Scientist: The target is a NifU N-terminal domain protein of the NIF iron-sulfur cluster assembly system, from candidate phyla bacteria. Its largely helical site mixes greasy side chains with amides and charges, so how does a nanobody cover the former while satisfying the latter?

The target sequence is MNNTLYQEELLEHFKYPRNKKAIANPSFESNLDNPSCGDKVQIQGIITNNVITDLGFSGSGCVISQAAASMLTNHCIGKTVDEVMNLTKDDIFALVGIKLGPTRTKCALLSLQVLQEGLAQQRIKKNT

The starting nanobody is DVQLVESGGGVVQPGGSLRLSCVASGYTSSLYSIGWYRQAPGKEREKVAHIYNFGFTSYADSAKGRFTISRDESKNTVYLQMNSLRPEDTAAYYCRAISRKRFVEYWGQGTLVTVSS

Computed backbone of the complex, before any changes:
């Protein structure tokens, strides 16, 4: 298999995104822009007993940022908050499956930052 | 434990510039994000600028185009460069950091910025 298969999967997630939806009564909501390329991502989710039971995303931007949001949200439903907070850059690169230059690396990481910030804020609120 | 110490506040005329510094010490390797908040007398504390784990930044609308947040990892220091200051920017400015592992907020003592002629 070659990079063409991964490019097709990335385009498929852009054209047919998983979890591009609003969440009713979310446990958390988070959004962030990437000024370098004008991407915007919002993520909402439901957390029950430290498990992410649903995720939805919205926003606009390049193919990579939207496809990464689709792949990430699909990957994280059913995981614990701690498991998701432990995700790294390399985990996102594995999901996306192609080499990215420095600028597009931020496009791929935007959704992970948005998700982790939302989870962190929800955890802080719960601790107070 | 993490300690945050702000510096660089002072009195400046409208249109002037200041650079705030926040030096972090202690268990800083656990910090997830760090940023600047401000509180004017009689008002709620509000976000000014924030820098995240993967280098993304976020600015309040009132700060966009005038303020720049940056980080020097080697000095455990975050800077807020404030240009084109206005009287409305008069406030106590606080550094805030969040620990990754405990999801605990840390706040500095604040540094006062006064913009007046």
């Amino acid at each position: 298999m070659n990079n063409t298969l991964y490019q097709e999967e990335l385009l498929e997630h852009f054209k047919y995104p998983r979890n591009k939806k609003a969440i009713a009564n979310p446990s958390f909501e988070s959004n962030l822009d990437n000024p370098s390329c004008g991407d915007k991502v919002q993520i909402q989710g439901i957390i029950t007993n430290n498990v992410i039971t649903d995720l939805g995303f919205s926003g606009s931007g390049c193919v990579i940022s939207q496809a990464a949001a689709s792949m990430l949200t699909n990957h994280c439903i059913g995981k614990t908050v701690d498991e998701v907070m432990n995700l790294t850059k390399d985990d996102i690169f594995a999901l996306v499956g192609i080499k990215l230059g420095p600028t597009r690396t931020k496009c791929a990481l935007l959704s992970l930052q948005v998700l982790q910030e939302g989870l962190a804020q929800q955890r802080i609120k719960k601790n107070t | 434990d993490v300690q945050l110490v702000e510096s660089g506040g002072g009195v400046v005329q409208p249109g002037g510039s200041l650079r705030l510094s926040c030096v972090a010490s202690g268990y800083t390797s656990s910090l997830y994000s760090i940023g600047w908040y401000r509180q004017a007398p009689g008002k709620e504390r509000e976000k000014v600028a924030h820098i995240y784990n993967f280098g993304f930044t976020s600015y309040a609308d009132s700060a966009k185009g005038r303020f720049t947040i940056s980080r020097d990892e080697s000095k455990n220091t975050v800077y807020l460069q404030m240009n084109s200051l206005r009287p409305e920017d008069t406030a106590a400015y606080y550094c805030r950091a969040i620990s990754r592992k405990r999801f605990v907020e840390y706040w500095g003592q604040g540094t006062l910025v006064t913009v007046s002629s």

Colleague: We can compare each trial with the reference, the best design so far. All structures and binding changes here are computational predictions, not observations. Numbering runs sequentially along each chain, without an antibody scheme.

Scientist: What does Tyr52 to Leu do in the binder's CDR2?

Colleague: The predicted effect is positive, making this the reference. Leucine keeps the ring's contacts with target Gln113 and Glu117, while binder Tyr32 gains a hydrogen bond to Glu117 and binder Asn53 one to Gln113. The smaller side chain may let its neighbours settle.

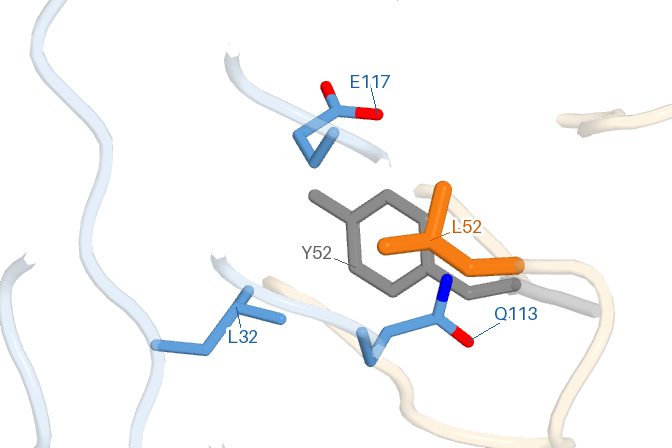
Tyr52 to Leu near target Leu32, Gln113 and Glu117, with the old side chain gray, the new orange and target residues blue. Only one of the repeated predictions is pictured each time, with dashes for its possible hydrogen bonds; the description keeps to bonds found in a majority of the models.

Scientist: And Tyr32 to Leu and Ser33 to Tyr in CDR1, with Phe54 to Leu in CDR2?

Colleague: This is expected to be a much stronger binder, and all three carry forward. Position 32 gives up its hydrogen bonds and touches only target Gln116, while Tyr33 reaches target Glu117, as serine did not. Leu54 lies against target Leu109 and keeps the backbone bond to Gln113. Binder His50 also gains a hydrogen bond to Glu117. No single substitution can take the credit.

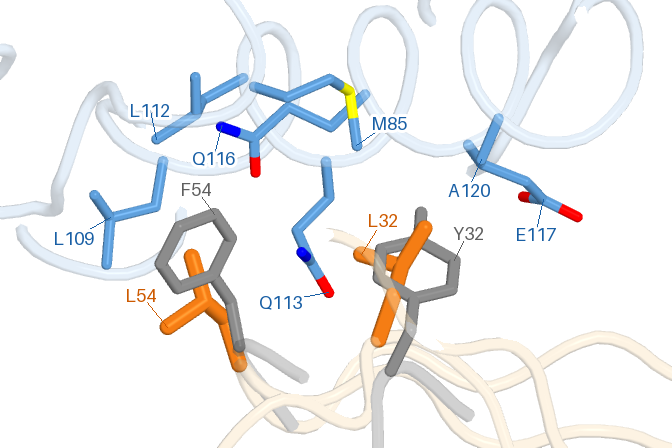
Phe54 to Leu and Tyr32 to Leu, with target Met85, Leu109, Gln113, Gln116 and Glu117.

Scientist: What about Phe56 to Tyr in CDR2?

Colleague: The predicted effect is strongly negative. Tyrosine hydrogen-bonds to the backbone of target Lys106 and Leu110, but loses phenylalanine's contacts with target Leu32 and Asn34. Accommodating a hydroxyl in this largely greasy spot probably costs more than the bonds repay.

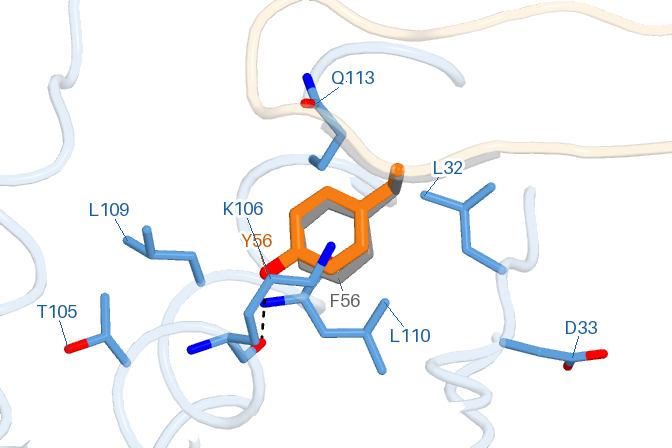
Phe56 to Tyr among target Leu32, Lys106, Leu109, Leu110 and Gln113.

Scientist: Tyr33 to His?

Colleague: A much weaker binder is expected. Histidine hydrogen-bonds to target Glu117, where tyrosine rested against it, and binder His50 loses its own bond there. That exchange hardly explains so large a drop.

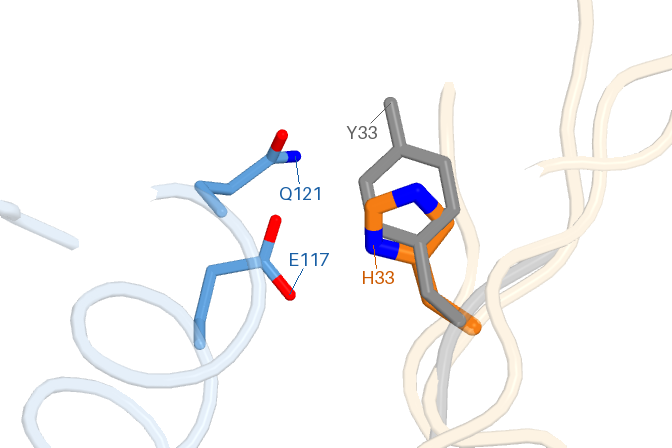
Tyr33 to His beside target Glu117 and Gln121.

Scientist: How about Asn53 to Ile in CDR2, with Ile98 to Thr and Phe103 to Tyr in CDR3?

Colleague: Together their predicted effect is very negative, and no reliable complex emerges. In the reference, Asn53 hydrogen-bonds to target Gln113, Ile98 touches Ile124, and Phe103 covers Val81, Met85, Ala120 and Arg123. Each substitution changes the polarity of a contact, but their shares are unclear.

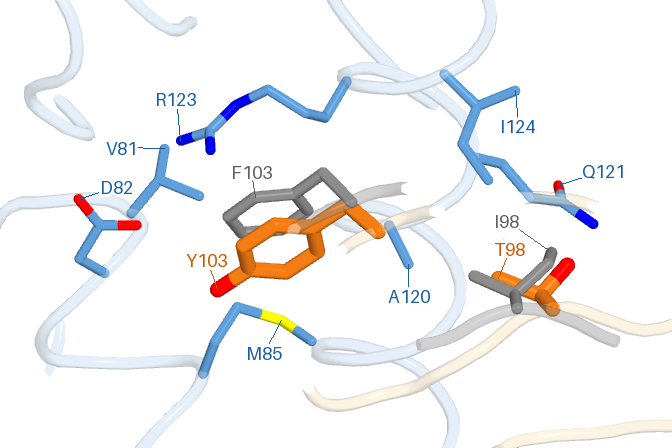
Phe103 to Tyr and Ile98 to Thr, with target Val81, Met85, Ala120, Arg123 and Ile124.

Scientist: And Ile98 to Thr alone?

Colleague: That too is expected to be a much weaker binder. Threonine still touches target Ile124, but brings a hydroxyl to a hydrocarbon contact, probably shedding water without compensation.

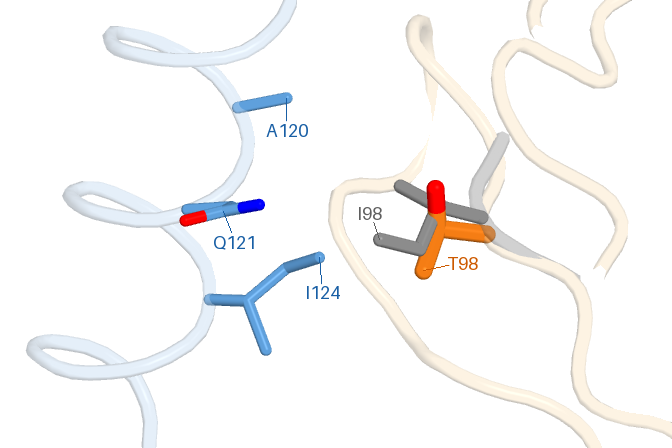
Ile98 to Thr near target Ala120, Gln121 and Ile124.

Scientist: What happens with Arg100 to Gln in CDR3?

Colleague: We expect a stronger binder, which becomes the reference. Arginine leaned against target Met85, whereas glutamine hydrogen-bonds to that residue's backbone. A shorter, neutral side chain seems to suit this spot.

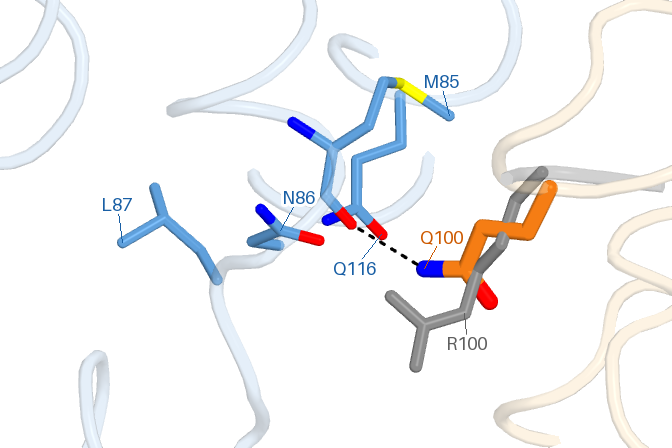
Arg100 to Gln beside target Met85, Asn86, Leu87 and Gln116.

Scientist: Ile98 to Val?

Colleague: The predicted effect is neutral, so isoleucine stays. Valine keeps the contact with target Ile124 and loses one with Gln121. It has nearly threonine's shape, which suggests that polarity, more than size, was threonine's problem.

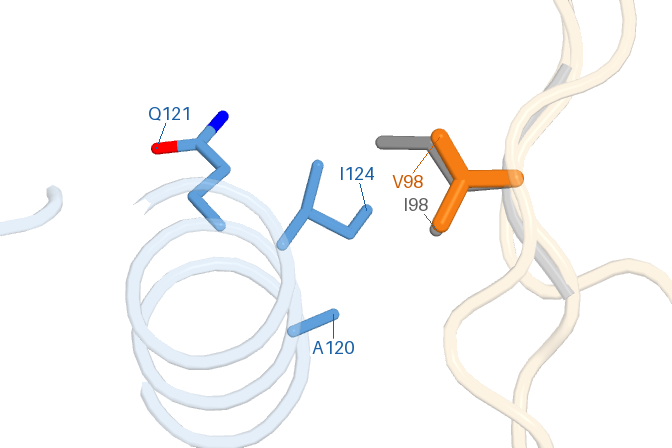
Ile98 to Val near target Ala120, Gln121 and Ile124.

Scientist: Suppose Tyr33 to His comes with Gln100 to Asp and Val104 to Pro in CDR3?

Colleague: The predicted effect is heavily negative, with the binder's placement uncertain. His33 was already costly alone. Aspartate cannot donate glutamine's hydrogen bond to the target Met85 backbone, and proline might distort the loop where valine grazed target Ile124.

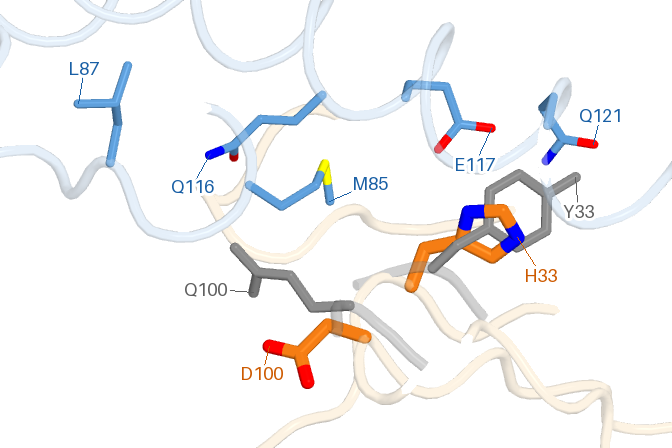
Tyr33 to His and Gln100 to Asp, with target Met85, Gln116, Glu117 and Gln121.

Scientist: Leu52 to Arg, with Ile98 to Leu and Lys101 to Pro in CDR3?

Colleague: A far weaker binder is expected, again without a dependable structure. Arginine may crowd Leu52's place against target Leu32, Gln113 and Glu117. Leucine changes the branching beside target Ile124, and proline restricts a backbone near target Met85 and Asn86. Any could be responsible.

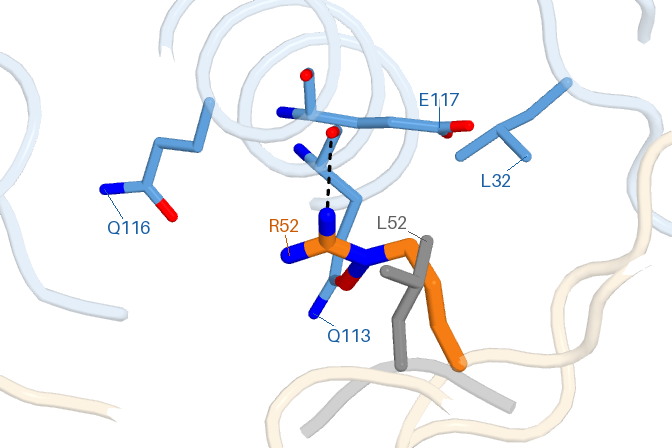
Leu52 to Arg among target Leu32, Gln113, Gln116 and Glu117.

Scientist: What of Leu52 to Tyr and Ser58 to Asp in CDR2, plus Ile98 to Val?

Colleague: Predicted binding is about the same, so the reference stands. Tyrosine keeps leucine's partners, aspartate meets target Leu32 more fully than serine, and valine again loses target Gln121. Leucine's earlier advantage may depend on its surroundings, or be offset here.

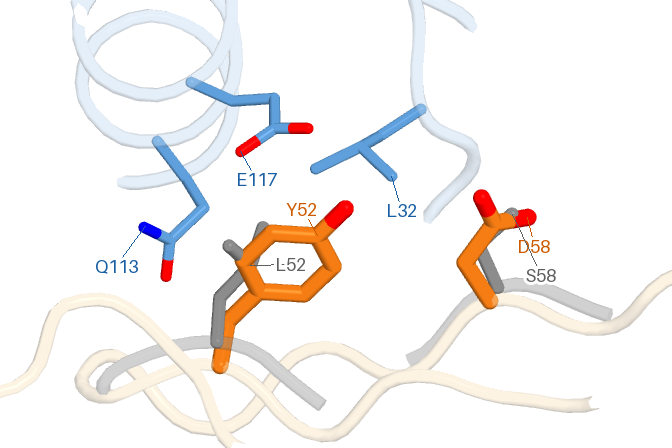
Leu52 to Tyr and Ser58 to Asp, with target Leu32, Gln113 and Glu117.

Scientist: Val104 to Thr?

Colleague: No appreciable change is predicted. Valine only brushes target Ile124 and threonine makes no lasting contact, so this hydroxyl can probably stay in water.

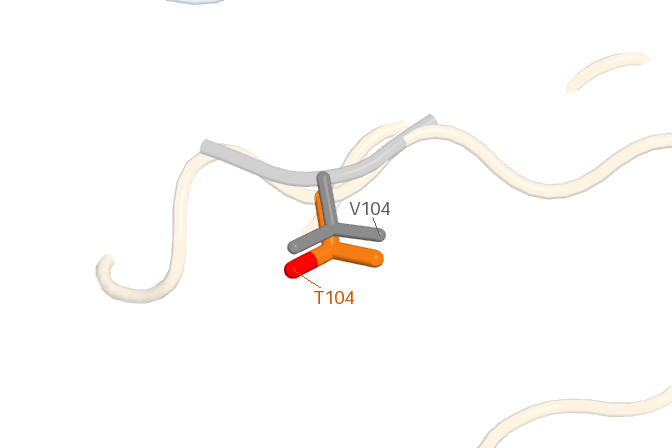
Val104 to Thr, with no target residue close enough to draw.

Scientist: Tyr33 to Asp?

Colleague: The predicted effect is neutral, and tyrosine stays. Aspartate still touches target Glu117 despite their like charges, and binder His50 loses its bond there. Binder Leu54 trades target Leu109 for Lys89 and Leu112. The contacts don't explain why aspartate is tolerated when histidine is not.

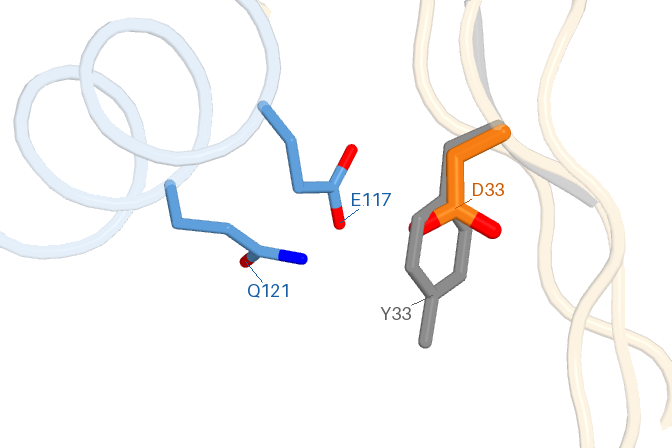
Tyr33 to Asp beside target Glu117 and Gln121.

Scientist: How do His50 to Asp in CDR2, Ile98 to Tyr and Phe103 to Asp fare together?

Colleague: This is expected to be a weaker binder. Asp103 forms a salt bridge with target Arg123 and a hydrogen bond to Asn127, while Tyr98 also bonds to Arg123. But phenylalanine's cover of target Val81 and Met85 disappears, and Asp50 faces target Glu117 with a like charge instead of a hydrogen bond. Those costs plausibly outweigh the gains.

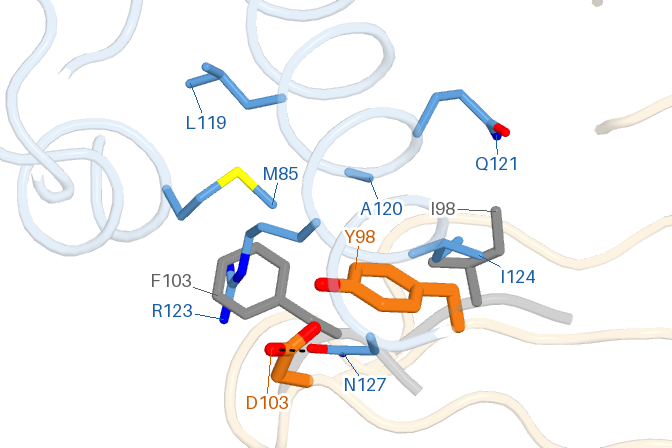
Phe103 to Asp and Ile98 to Tyr, with target Met85, Ala120, Arg123, Ile124 and Asn127.

Scientist: Ile98 to Pro?

Colleague: The predicted effect is sharply negative, and no trustworthy arrangement is found. Proline lacks a backbone NH and may bend CDR3 away from isoleucine's partners, target Gln121 and Ile124.

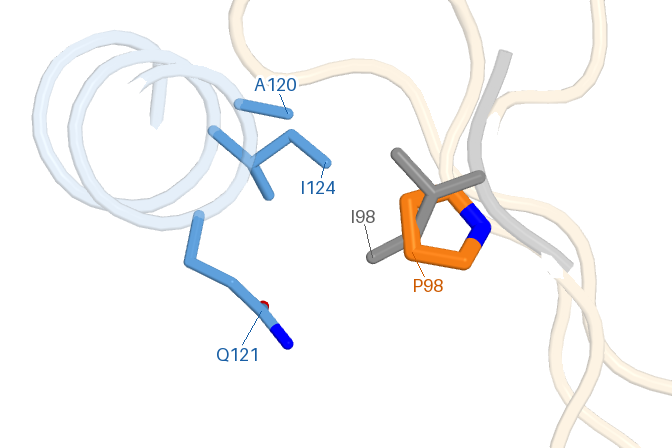
Ile98 to Pro laid onto the earlier design's pose, near target Ala120, Gln121 and Ile124.

Scientist: Leu54 to Phe?

Colleague: Predicted binding is essentially unchanged, so leucine remains. The ring adds target Lys89 and Leu112 to Leu109 and Gln113, keeping the backbone bond, while binder Tyr33 loses target Glu117. Either hydrophobic residue seems to serve, hinting that the earlier large gain owed more to CDR1.

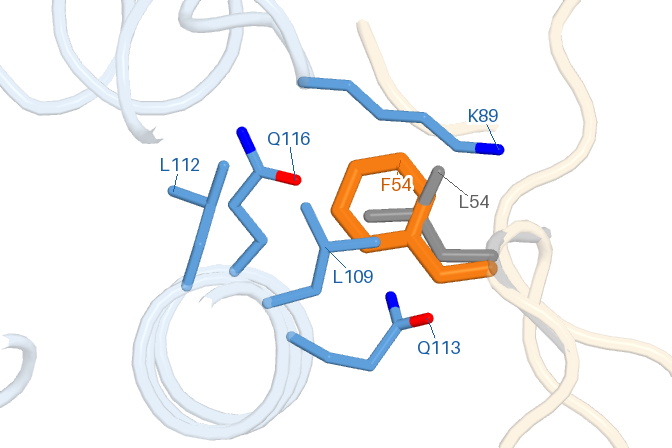
Leu54 to Phe among target Lys89, Leu109, Leu112, Gln113 and Gln116.

Scientist: Tyr33 to Asn, Asn53 to Tyr and Ile98 to Tyr?

Colleague: We expect a much weaker binder. Tyr53 hydrogen-bonds to target Gln116 instead of Gln113, and Tyr98 bonds to Glu117 and Gln121. However, Asn33 scarcely reaches the target, and binder Leu32 and His50 lose their respective contact with Gln116 and bond to Glu117. The new rings may displace their neighbours.

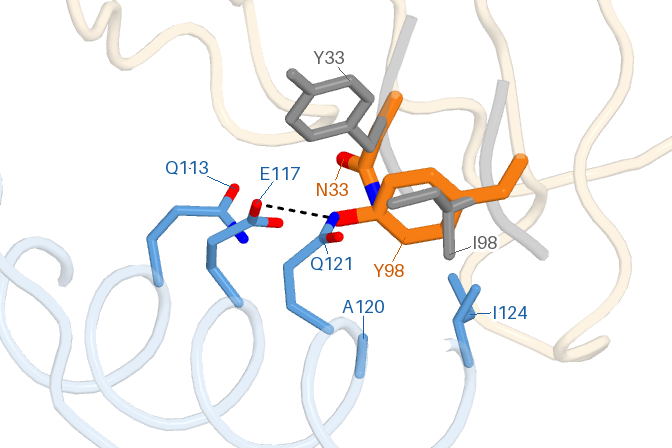
Ile98 to Tyr and Tyr33 to Asn, with target Gln113, Glu117, Ala120, Gln121 and Ile124.

Scientist: And Asn53 to Ile by itself?

Colleague: Its predicted effect is negative. Isoleucine bonds to target Gln113 through its backbone, but lacks asparagine's side-chain amide, probably the better partner for a glutamine.

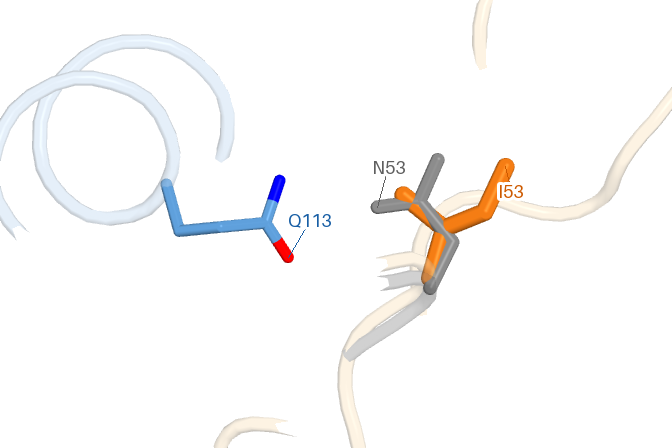
Asn53 to Ile beside target Gln113.

Scientist: Which design comes out best overall?

Colleague: The one carrying Tyr32 to Leu, Ser33 to Tyr, Tyr52 to Leu, Phe54 to Leu and Arg100 to Gln. It is expected to be a much stronger binder than the start, and its interface is confidently modelled.

Its sequence is DVQLVESGGGVVQPGGSLRLSCVASGYTSSLLYIGWYRQAPGKEREKVAHILNLGFTSYADSAKGRFTISRDESKNTVYLQMNSLRPEDTAAYYCRAISQKRFVEYWGQGTLVTVSS

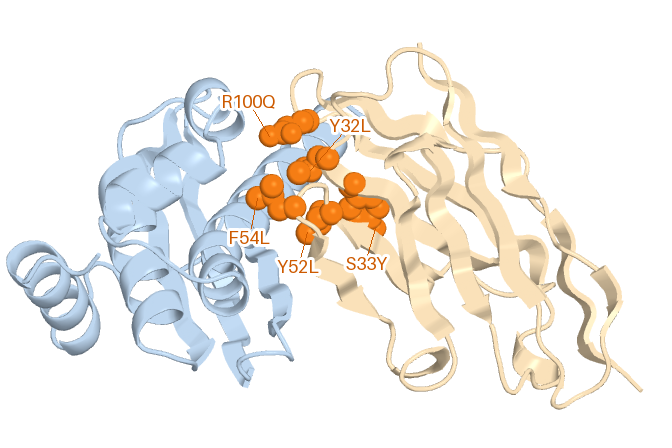
The final complex, with the target pale blue, the binder pale orange and side chains that differ from the start as orange spheres.

Scientist: So what does this target want?

Colleague: The predictions favor hydrophobic side chains at binder positions 54, 56 and 98: leucine or phenylalanine beside target Leu109, phenylalanine over Leu109 and Leu110, and isoleucine or valine against Ile124. Binder Phe103 covers target Val81 and Met85, though it was never changed alone. For polar partners, they favor binder Asn53 at target Gln113 and binder Gln100 at the Met85 backbone. Binder Leu32, Tyr33, His50 and Leu52 line the stretch around target Gln116 and Glu117.

They disfavor tyrosine at binder position 56, threonine or proline at 98, histidine at 33 and isoleucine at 53. Above all, they caution against trading a nonpolar fit for extra hydrogen bonds.